Scientist: The target is a C40 family peptidase from Gammaproteobacteria, possibly just one domain of it.

The target's sequence is: MQIARDLIGVPYRYGGMDPDAGFDCSGLVYYSYRQRGVWVPRTASQQHQFATPVAASGLRPGDLVFFDTRGKVGHVGIYSGKGRFIHAPSGGGRVREEHLNKPYWRQRWLGGGNLLDG

The starting minibinder is: SIGRAFRRQYFRMINKLIDQKFNARQIKIIENLIATFLKIAQKYKKKFEKKLAALGLPPDSGAGKKIRKKLEKKMKKEMKKAFKKALKKLAA

Co-folded model of the target and the binder:
């Protein structure tokens, strides 16, 4: 979880997966887990398929949050606690923390996921 | 569950690669391997569901658990074959 917080402010970059070049949404997840010694799938769809589903009420910091932004799993972030998540938003933004209850994200909610058993 | 068995085997194999440096071509080979692993996992989840439905078995019954363990063994074997192929490509 602390690794993702240290990446706040890194620019978005399509296909990006390191802090020097920037991140796309799933690249942020990929990099964050690689720094913890965990090699996870690269795309948001694959991360969603790989993860053990977690209900919103069971989310813990470090779990993934998935959103429908293209009629499918189009976006992923990292739950940071207290209804918030860290992500790399498309559209030229920077890695930032947002609330899950923001209408845009609430309306596109697909589910949570855990990449580790436990 | 088949999902849990898959993730354990996935990390057992992938952790063998984690401390190595790879160029862009080699990273693509590993990404293709991961995609293949996910296809294998889906295939065996579907096979399990189909066999239980055909036999009218609950998944947590004794017979259901035996079917699950047999399919897990087959899934792990396919993953090992795919991993072996990827290792040969990485060495080339």
């Amino acid at each position: 979880m602390q690794i993702a917080r240290d990446l706040i402010g890194v620019p978005y970059r399509y296909g990006g997966m390191d802090p020097d070049a920037g991140f796309d949404c799933s690249g942020l997840v990929y990099y964050s887990y690689r720094q913890r010694g965990v090699w996870v799938p690269r795309t948001a769809s694959q991360q969603h398929q790989f993860a053990t589903p977690v209900a919103a009420s069971g989310l813990r910091p470090g779990d993934l949050v998935f959103f429908d932004t293209r009629g499918k799993v189009g976006h992923v972030g990292i739950y940071s606690g207290k209804g918030r998540f860290i992500h790399a938003p498309s559209g030229g933004g920077r890695v930032r923390e947002e609330h899950l209850n923001k209408p845009y994200w609430r309306q596109r909610w697909l589910g949570g996921g855990n990449l580790l058993d436990g | 569950s088949i999902g849990r068995a898959f993730r354990r085997q996935y990390f057992r194999m992938i952790n063998k690669l984690i401390d190595q440096k790879f160029n862009a071509r080699q990273i693509k080979i590993i990404e293709n391997l991961i995609a293949t692993f996910l296809k294998i996992a889906q295939k065996y989840k579907k096979k399990f569901e189909k066999k239980l439905a055909a036999l009218g078995l609950p998944p947590d019954s004794g017979a259901g658990k035996k079917i699950r363990k047999k399919l897990e063994k087959k899934m792990k074997k396919e993953m090992k074959k795919a991993f072996k192929k990827a290792l040969k490509k990485l060495a080339a």

Where does the binder sit?

Colleague: Its first two helices and their connecting loop lie across a target loop bearing Trp39 and Pro41 and a neighbouring helix bearing Gln46, Gln49 and Phe50. Every structure and binding outcome here comes from computation, not measurement.

Scientist: Each round edits the parent, meaning the best design so far. Binder Ile14, in the first helix, rests against target Trp39. If leucine in place of Ile14 were the only difference, would predicted binding remain the same?

Colleague: No, it would increase, and the edit is kept. Leucine still touches Trp39, and binder Tyr10 and Ile34 now do too. Binder Glu31 gains a hydrogen bond to target Tyr30, while binder Ile18 leaves target Val38. Leucine's different branching may help its neighbours settle around the tryptophan.

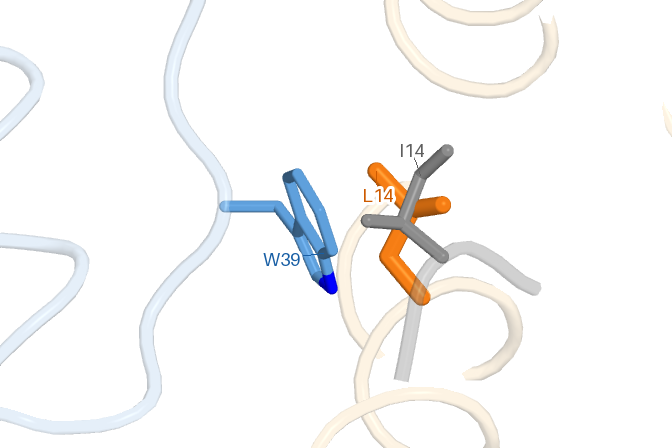
Leucine in place of Ile14 beside target Trp39, with the old side chain gray, the new one orange and target residues blue. Here and below, any dashes link polar atoms that lie close in one sampled model; some don't hold up in repeat predictions, and the text doesn't count them.

Scientist: Binder Arg7, in the same helix, lies against target Phe50 and Thr52, hydrogen bonding to Thr52 and the backbones of Phe50 and Asp117. What's the predicted effect of methionine in place of Arg7?

Colleague: Negative, strongly so. No reliable pose emerges. Methionine is long, but presumably cannot stand in for arginine's hydrogen bond donors.

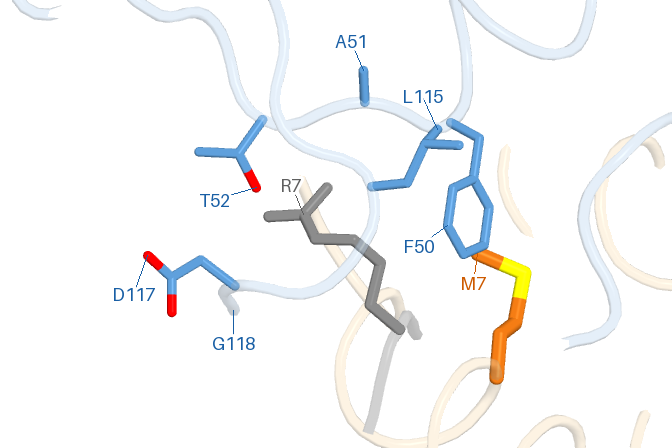
Methionine in place of Arg7, overlaid on the parent's pose near target Phe50, Thr52 and Asp117.

Scientist: Binder Leu38, in the second helix, nestles among target Pro41, Gln46, Gln49 and Phe50, and its backbone bonds to Gln49. With aspartate in place of Leu38, would you expect a stronger or weaker binder?

Colleague: Much weaker, with no trustworthy placement. A short, charged side chain probably suits the proline and phenylalanine rings poorly.

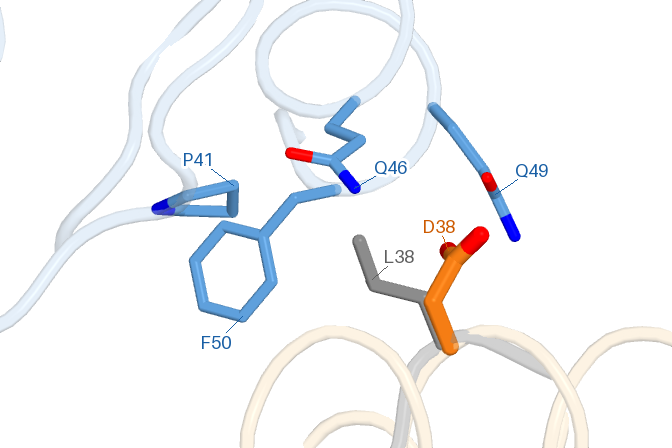
Aspartate in place of Leu38, overlaid on the parent's pose near target Pro41, Gln46, Gln49 and Phe50.

Scientist: Binder Glu31, in the second helix, has that hydrogen bond to target Tyr30. With phenylalanine in place of Glu31, would modelled binding hold steady?

Colleague: No, it would rise, so this becomes the parent. The ring meets target Met17, Tyr30 and Arg42. Either the broader packing or the removal of the charge could be responsible.

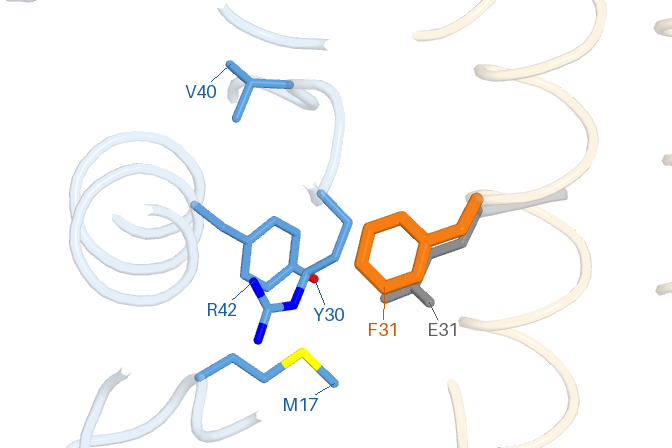
Phenylalanine in place of Glu31, with target Met17, Tyr30 and Arg42.

Scientist: Next door, binder Ile30 touches target Trp39. What's the computed effect of valine in place of Ile30?

Colleague: Neutral, so isoleucine stays. Valine still reaches Trp39, suggesting the extra carbon matters little. The backbone of binder Ile18 also picks up a bond to target Arg34, with no clear benefit.

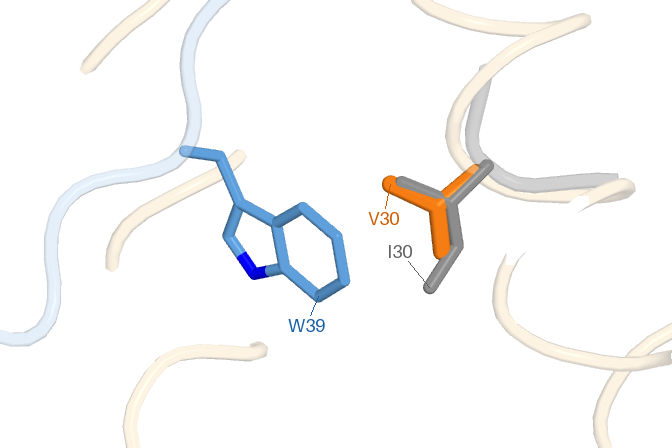
Valine in place of Ile30, beside target Trp39.

Scientist: Binder Phe31 now contacts target Met17, Tyr30 and Arg42. Is tyrosine in place of Phe31 predicted to be stronger or weaker?

Colleague: Far weaker. It keeps Tyr30 and Arg42 but loses Met17. The added hydroxyl may be hard to accommodate, though the contacts alone don't account for so large a drop.

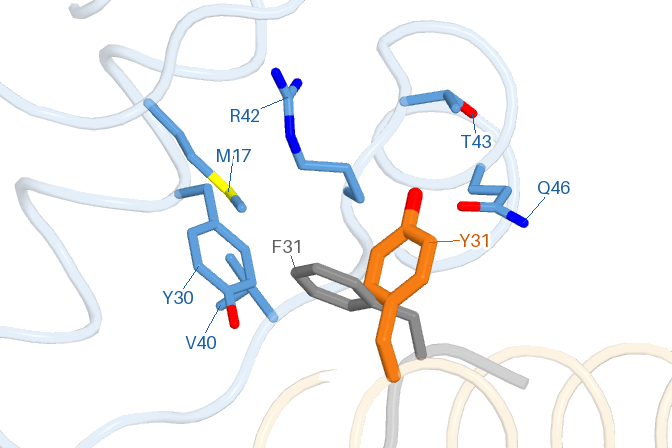
Tyrosine in place of Phe31, with target Met17, Tyr30 and Arg42.

Scientist: Binder Ile18, in the connecting loop, touches target Gly37. Would arginine in place of Ile18 leave predicted binding unchanged?

Colleague: No, it would improve, and the edit carries forward. Arginine keeps the Gly37 contact and bonds to the backbone of target Arg36. The backbones of binder Leu17, Arg18 and Gln20 also bond to target Arg34. A long, polar side chain seems to suit this edge better.

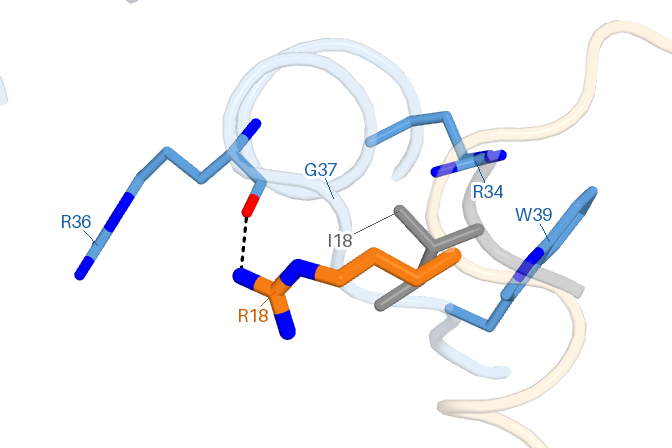
Arginine in place of Ile18, with target Arg34, Arg36 and Gly37.

Scientist: Binder Leu38 still sits among target Pro41, Gln46, Gln49 and Phe50. What's the predicted effect of histidine in place of Leu38?

Colleague: Sharply negative. Histidine keeps Pro41 and Phe50 but loses both glutamines. Binder Tyr10 and Ile34 gain contact with target Trp39, yet binder Arg7 loses its bond to the Phe50 backbone. Taken with aspartate, this suggests the spot prefers leucine's shape and nonpolar surface.

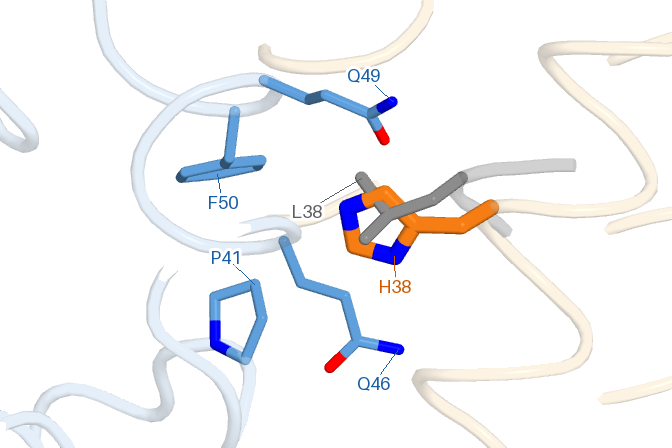
Histidine in place of Leu38, with target Pro41, Gln46, Gln49 and Phe50.

Scientist: Binder Phe6, in the first helix, leans on target Phe50. With tyrosine in place of Phe6, is the modelled binder stronger or weaker?

Colleague: Much weaker. Tyrosine still touches Phe50, so the contacts offer no explanation.

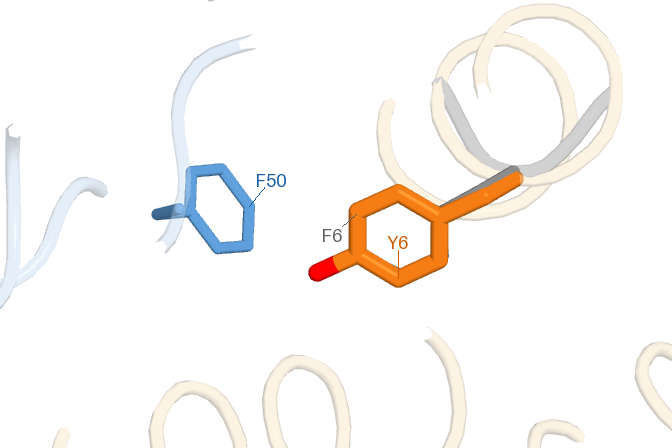
Tyrosine in place of Phe6 beside target Phe50, with the parent overlaid on the new pose.

Scientist: Back to binder Phe31, against target Met17, Tyr30 and Arg42. With asparagine in place of Phe31, would computed binding stay the same?

Colleague: Yes, roughly, and phenylalanine stays. Asparagine touches and hydrogen bonds to Tyr30 alone, while binder Leu17 and Gln20 lose their bonds to target Arg34. So neither the ring nor those bonds look essential. A polar contact may substitute for packing, provided the residue is uncharged and fits.

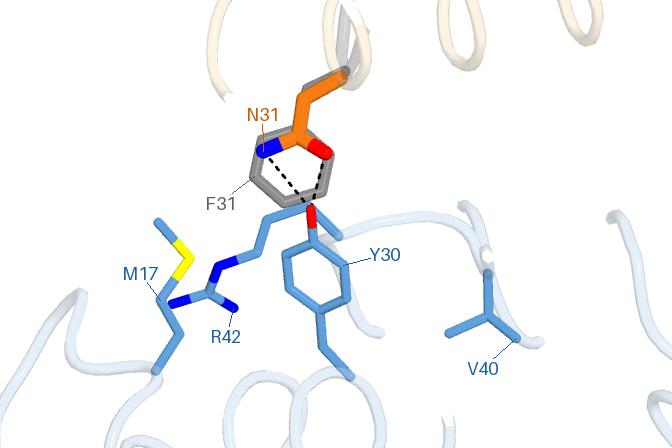
Asparagine in place of Phe31, with target Met17, Tyr30 and Arg42.

Scientist: Binder Ala35, in the second helix, only grazes target Gln46. What's the expected effect of leucine in place of Ala35?

Colleague: Strongly negative. Leucine makes no more of Gln46, and binder Leu17 loses its bond to target Arg34. That bond seemed dispensable with asparagine, so the cause is unclear, though added bulk is a possibility.

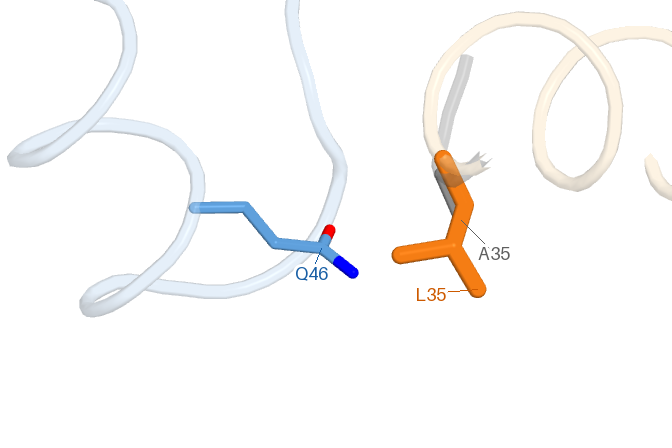
Leucine in place of Ala35, near target Gln46.

Scientist: Binder Arg7 now rests on target Phe50 and Gly118, bonding to Thr52 and the Phe50 backbone. Would you predict stronger or weaker binding with isoleucine in place of Arg7?

Colleague: Far weaker, and the pose is uncertain. Like methionine, isoleucine lacks side-chain donors, which suggests that arginine's polar tip anchors this end.

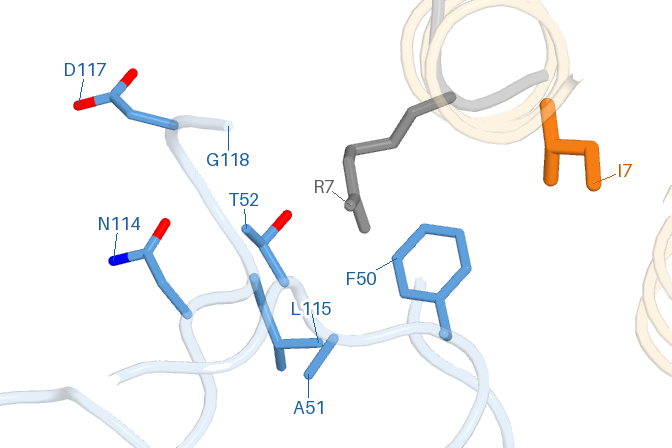
Isoleucine in place of Arg7, with target Phe50, Thr52 and Gly118.

Scientist: Binder Phe6 has its ring against target Phe50. Would predicted binding be the same with serine in place of Phe6?

Colleague: No, it would fall steeply, leaving no dependable pose. Serine is probably too small to cover Phe50. Since tyrosine also fares badly, the preference seems to be for a wholly nonpolar ring.

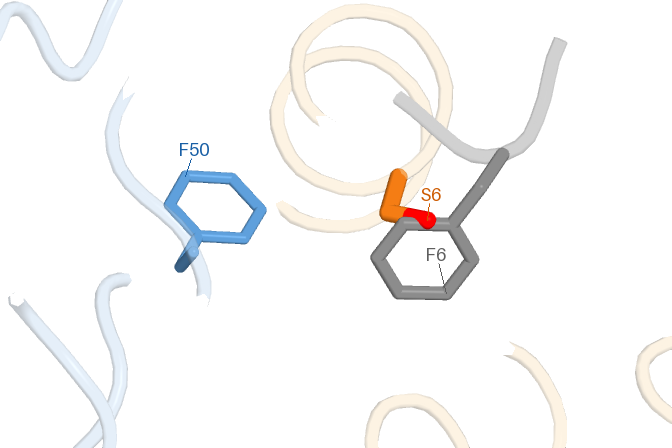
Serine in place of Phe6, overlaid on the parent's pose beside target Phe50.

Scientist: Binder Tyr10, in the first helix, touches target Phe50 and hydrogen bonds to the backbone of target Trp39. What's the modelled effect of histidine in place of Tyr10?

Colleague: Heavily negative, with no convincing arrangement of the complex. Histidine can hydrogen bond, but is probably too short to bridge those residues.

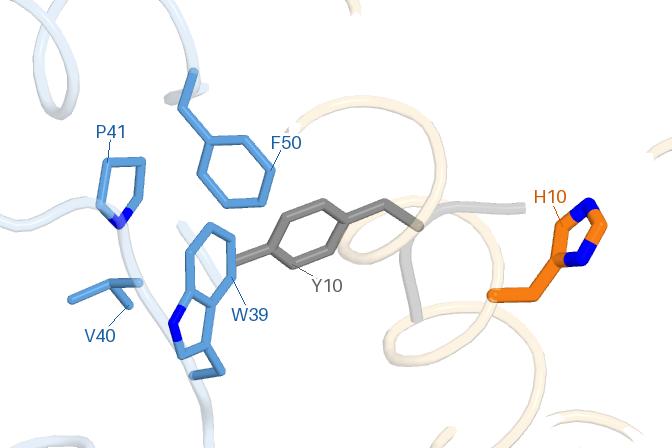
Histidine in place of Tyr10, with target Trp39 and Phe50.

Scientist: Binder Phe22, in the loop, lies against target Trp39. Is tyrosine in place of Phe22 expected to be stronger or weaker?

Colleague: Neither; it is comparable, and the parent stands. The ring still meets Trp39, and the hydroxyl presumably finds room here.

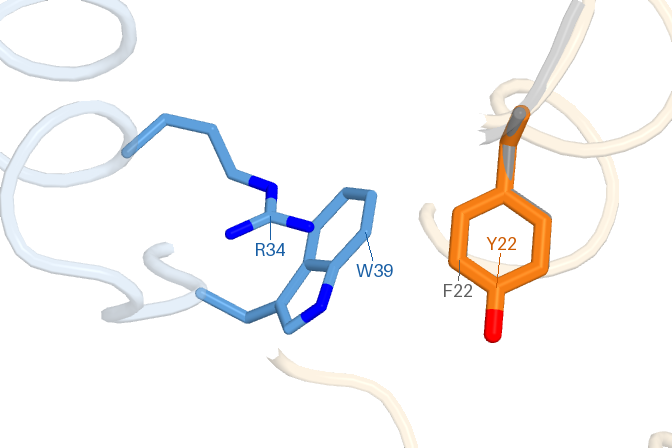
Tyrosine in place of Phe22, with target Arg34 and Trp39.

Scientist: Binder Gln42, in the second helix, just brushes target Gln49. With aspartate in place of Gln42, would predicted binding remain the same?

Colleague: Yes, about the same, so glutamine stays. Aspartate is equally peripheral, which probably explains why a charge is tolerated here but not at binder position 38.

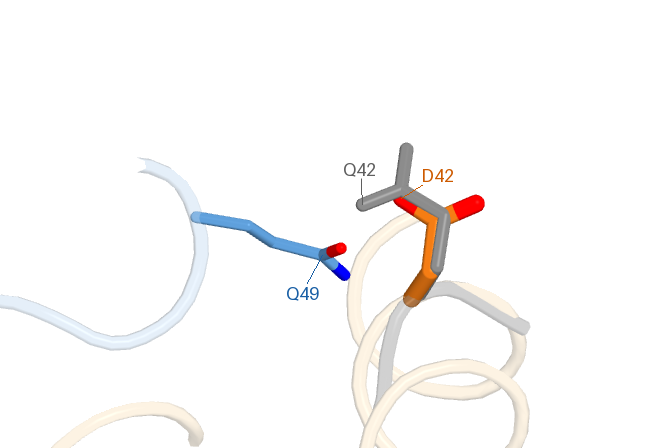
Aspartate in place of Gln42, near target Gln49.

Scientist: Binder Tyr10 links the target's Trp39 backbone to Phe50. What's the computed effect of methionine in place of Tyr10?

Colleague: Very negative. Methionine touches Phe50 but makes no bond to Trp39, and binder Leu17 lets go of target Arg34. Together with histidine, that points to a need for both tyrosine's reach and its hydroxyl.

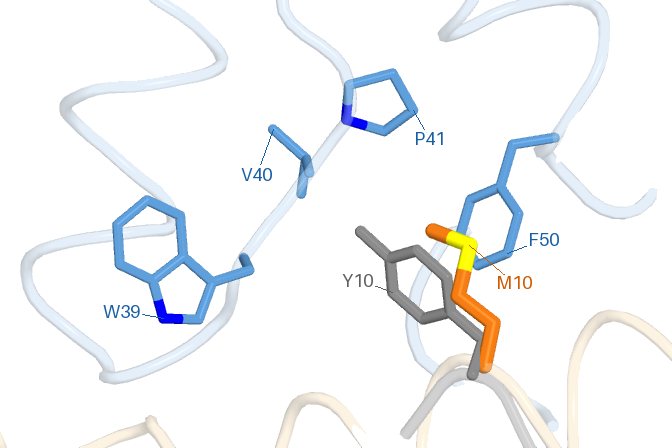
Methionine in place of Tyr10, with target Trp39 and Phe50.

Scientist: Binder Ile30 sits against target Trp39. With phenylalanine in place of Ile30, would you expect a stronger or weaker binder?

Colleague: Much weaker, and no pose can be trusted. Valine is tolerated there, so the larger ring probably crowds the tryptophan.

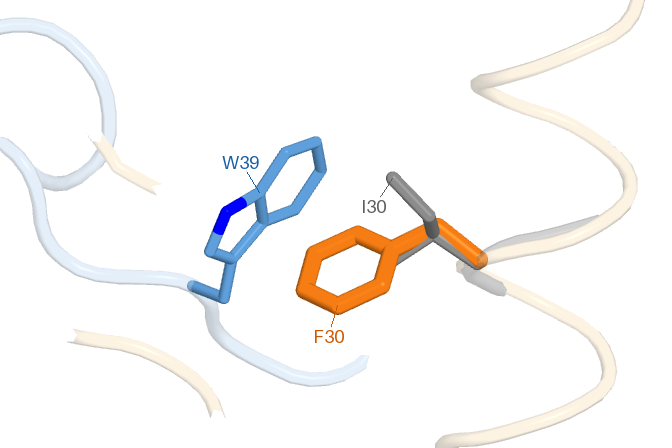
Phenylalanine in place of Ile30, overlaid on the parent's pose beside target Trp39.

Scientist: Binder Arg18 touches target Gly37, bonding to the Arg36 backbone and, through its own backbone, to Arg34. Would lysine in place of Arg18 leave modelled binding unchanged?

Colleague: Yes, essentially, and arginine stays. Lysine keeps the Gly37 and Arg34 contacts but drops the Arg36 bond. A long, positive side chain seems to matter more than that particular bond.

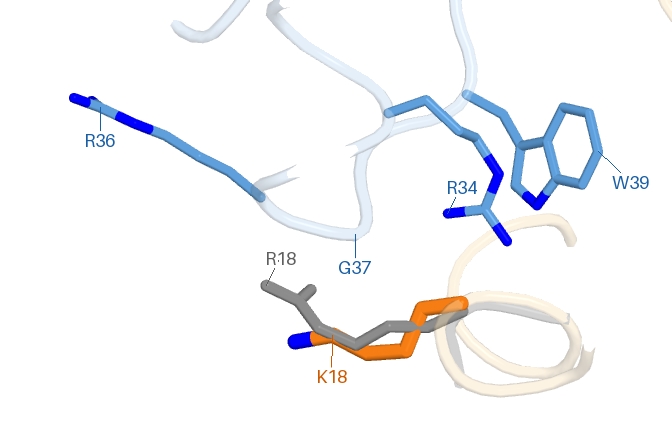
Lysine in place of Arg18, with target Arg34, Arg36 and Gly37.

Scientist: Which design comes out best overall?

Colleague: The one with leucine in place of Ile14, phenylalanine in place of Glu31 and arginine in place of Ile18. It is predicted to bind far better than the starting design, with a confidently modelled interface.

Its sequence is: SIGRAFRRQYFRMLNKLRDQKFNARQIKIIFNLIATFLKIAQKYKKKFEKKLAALGLPPDSGAGKKIRKKLEKKMKKEMKKAFKKALKKLAA

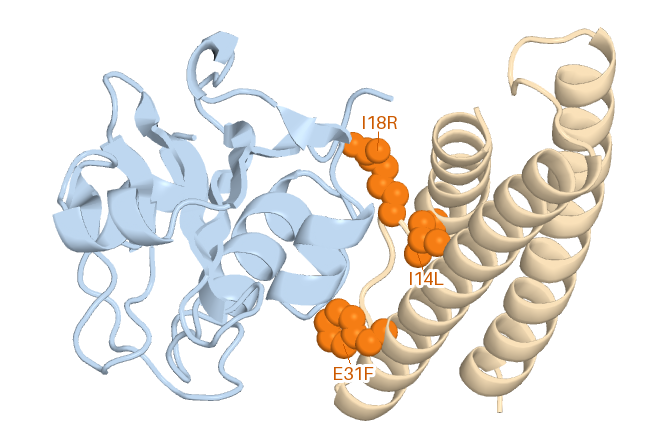
The final complex, with the target pale blue, the binder pale orange and the changed side chains as orange spheres.

Scientist: So what does this target want from a binder?

Colleague: The predictions favor nonpolar packing around target Phe50, Pro41 and Trp39, secured by well-placed hydrogen bonds. On the Phe50 side, that means binder Phe6 and Leu38 for packing, Arg7 for bonds to Thr52 and the Phe50 backbone, and Tyr10 to reach the Trp39 backbone.

Around Trp39, they favor leucine at binder position 14, phenylalanine or tyrosine at 22, and isoleucine or valine at 30. At the edges, binder position 18 suits arginine or lysine, 31 takes phenylalanine or asparagine, and 42 tolerates a charge.

They disfavor replacing binder Arg7 or Tyr10, putting polar groups at 6 or 38, adding bulk at 30 or 35, and using tyrosine at 31.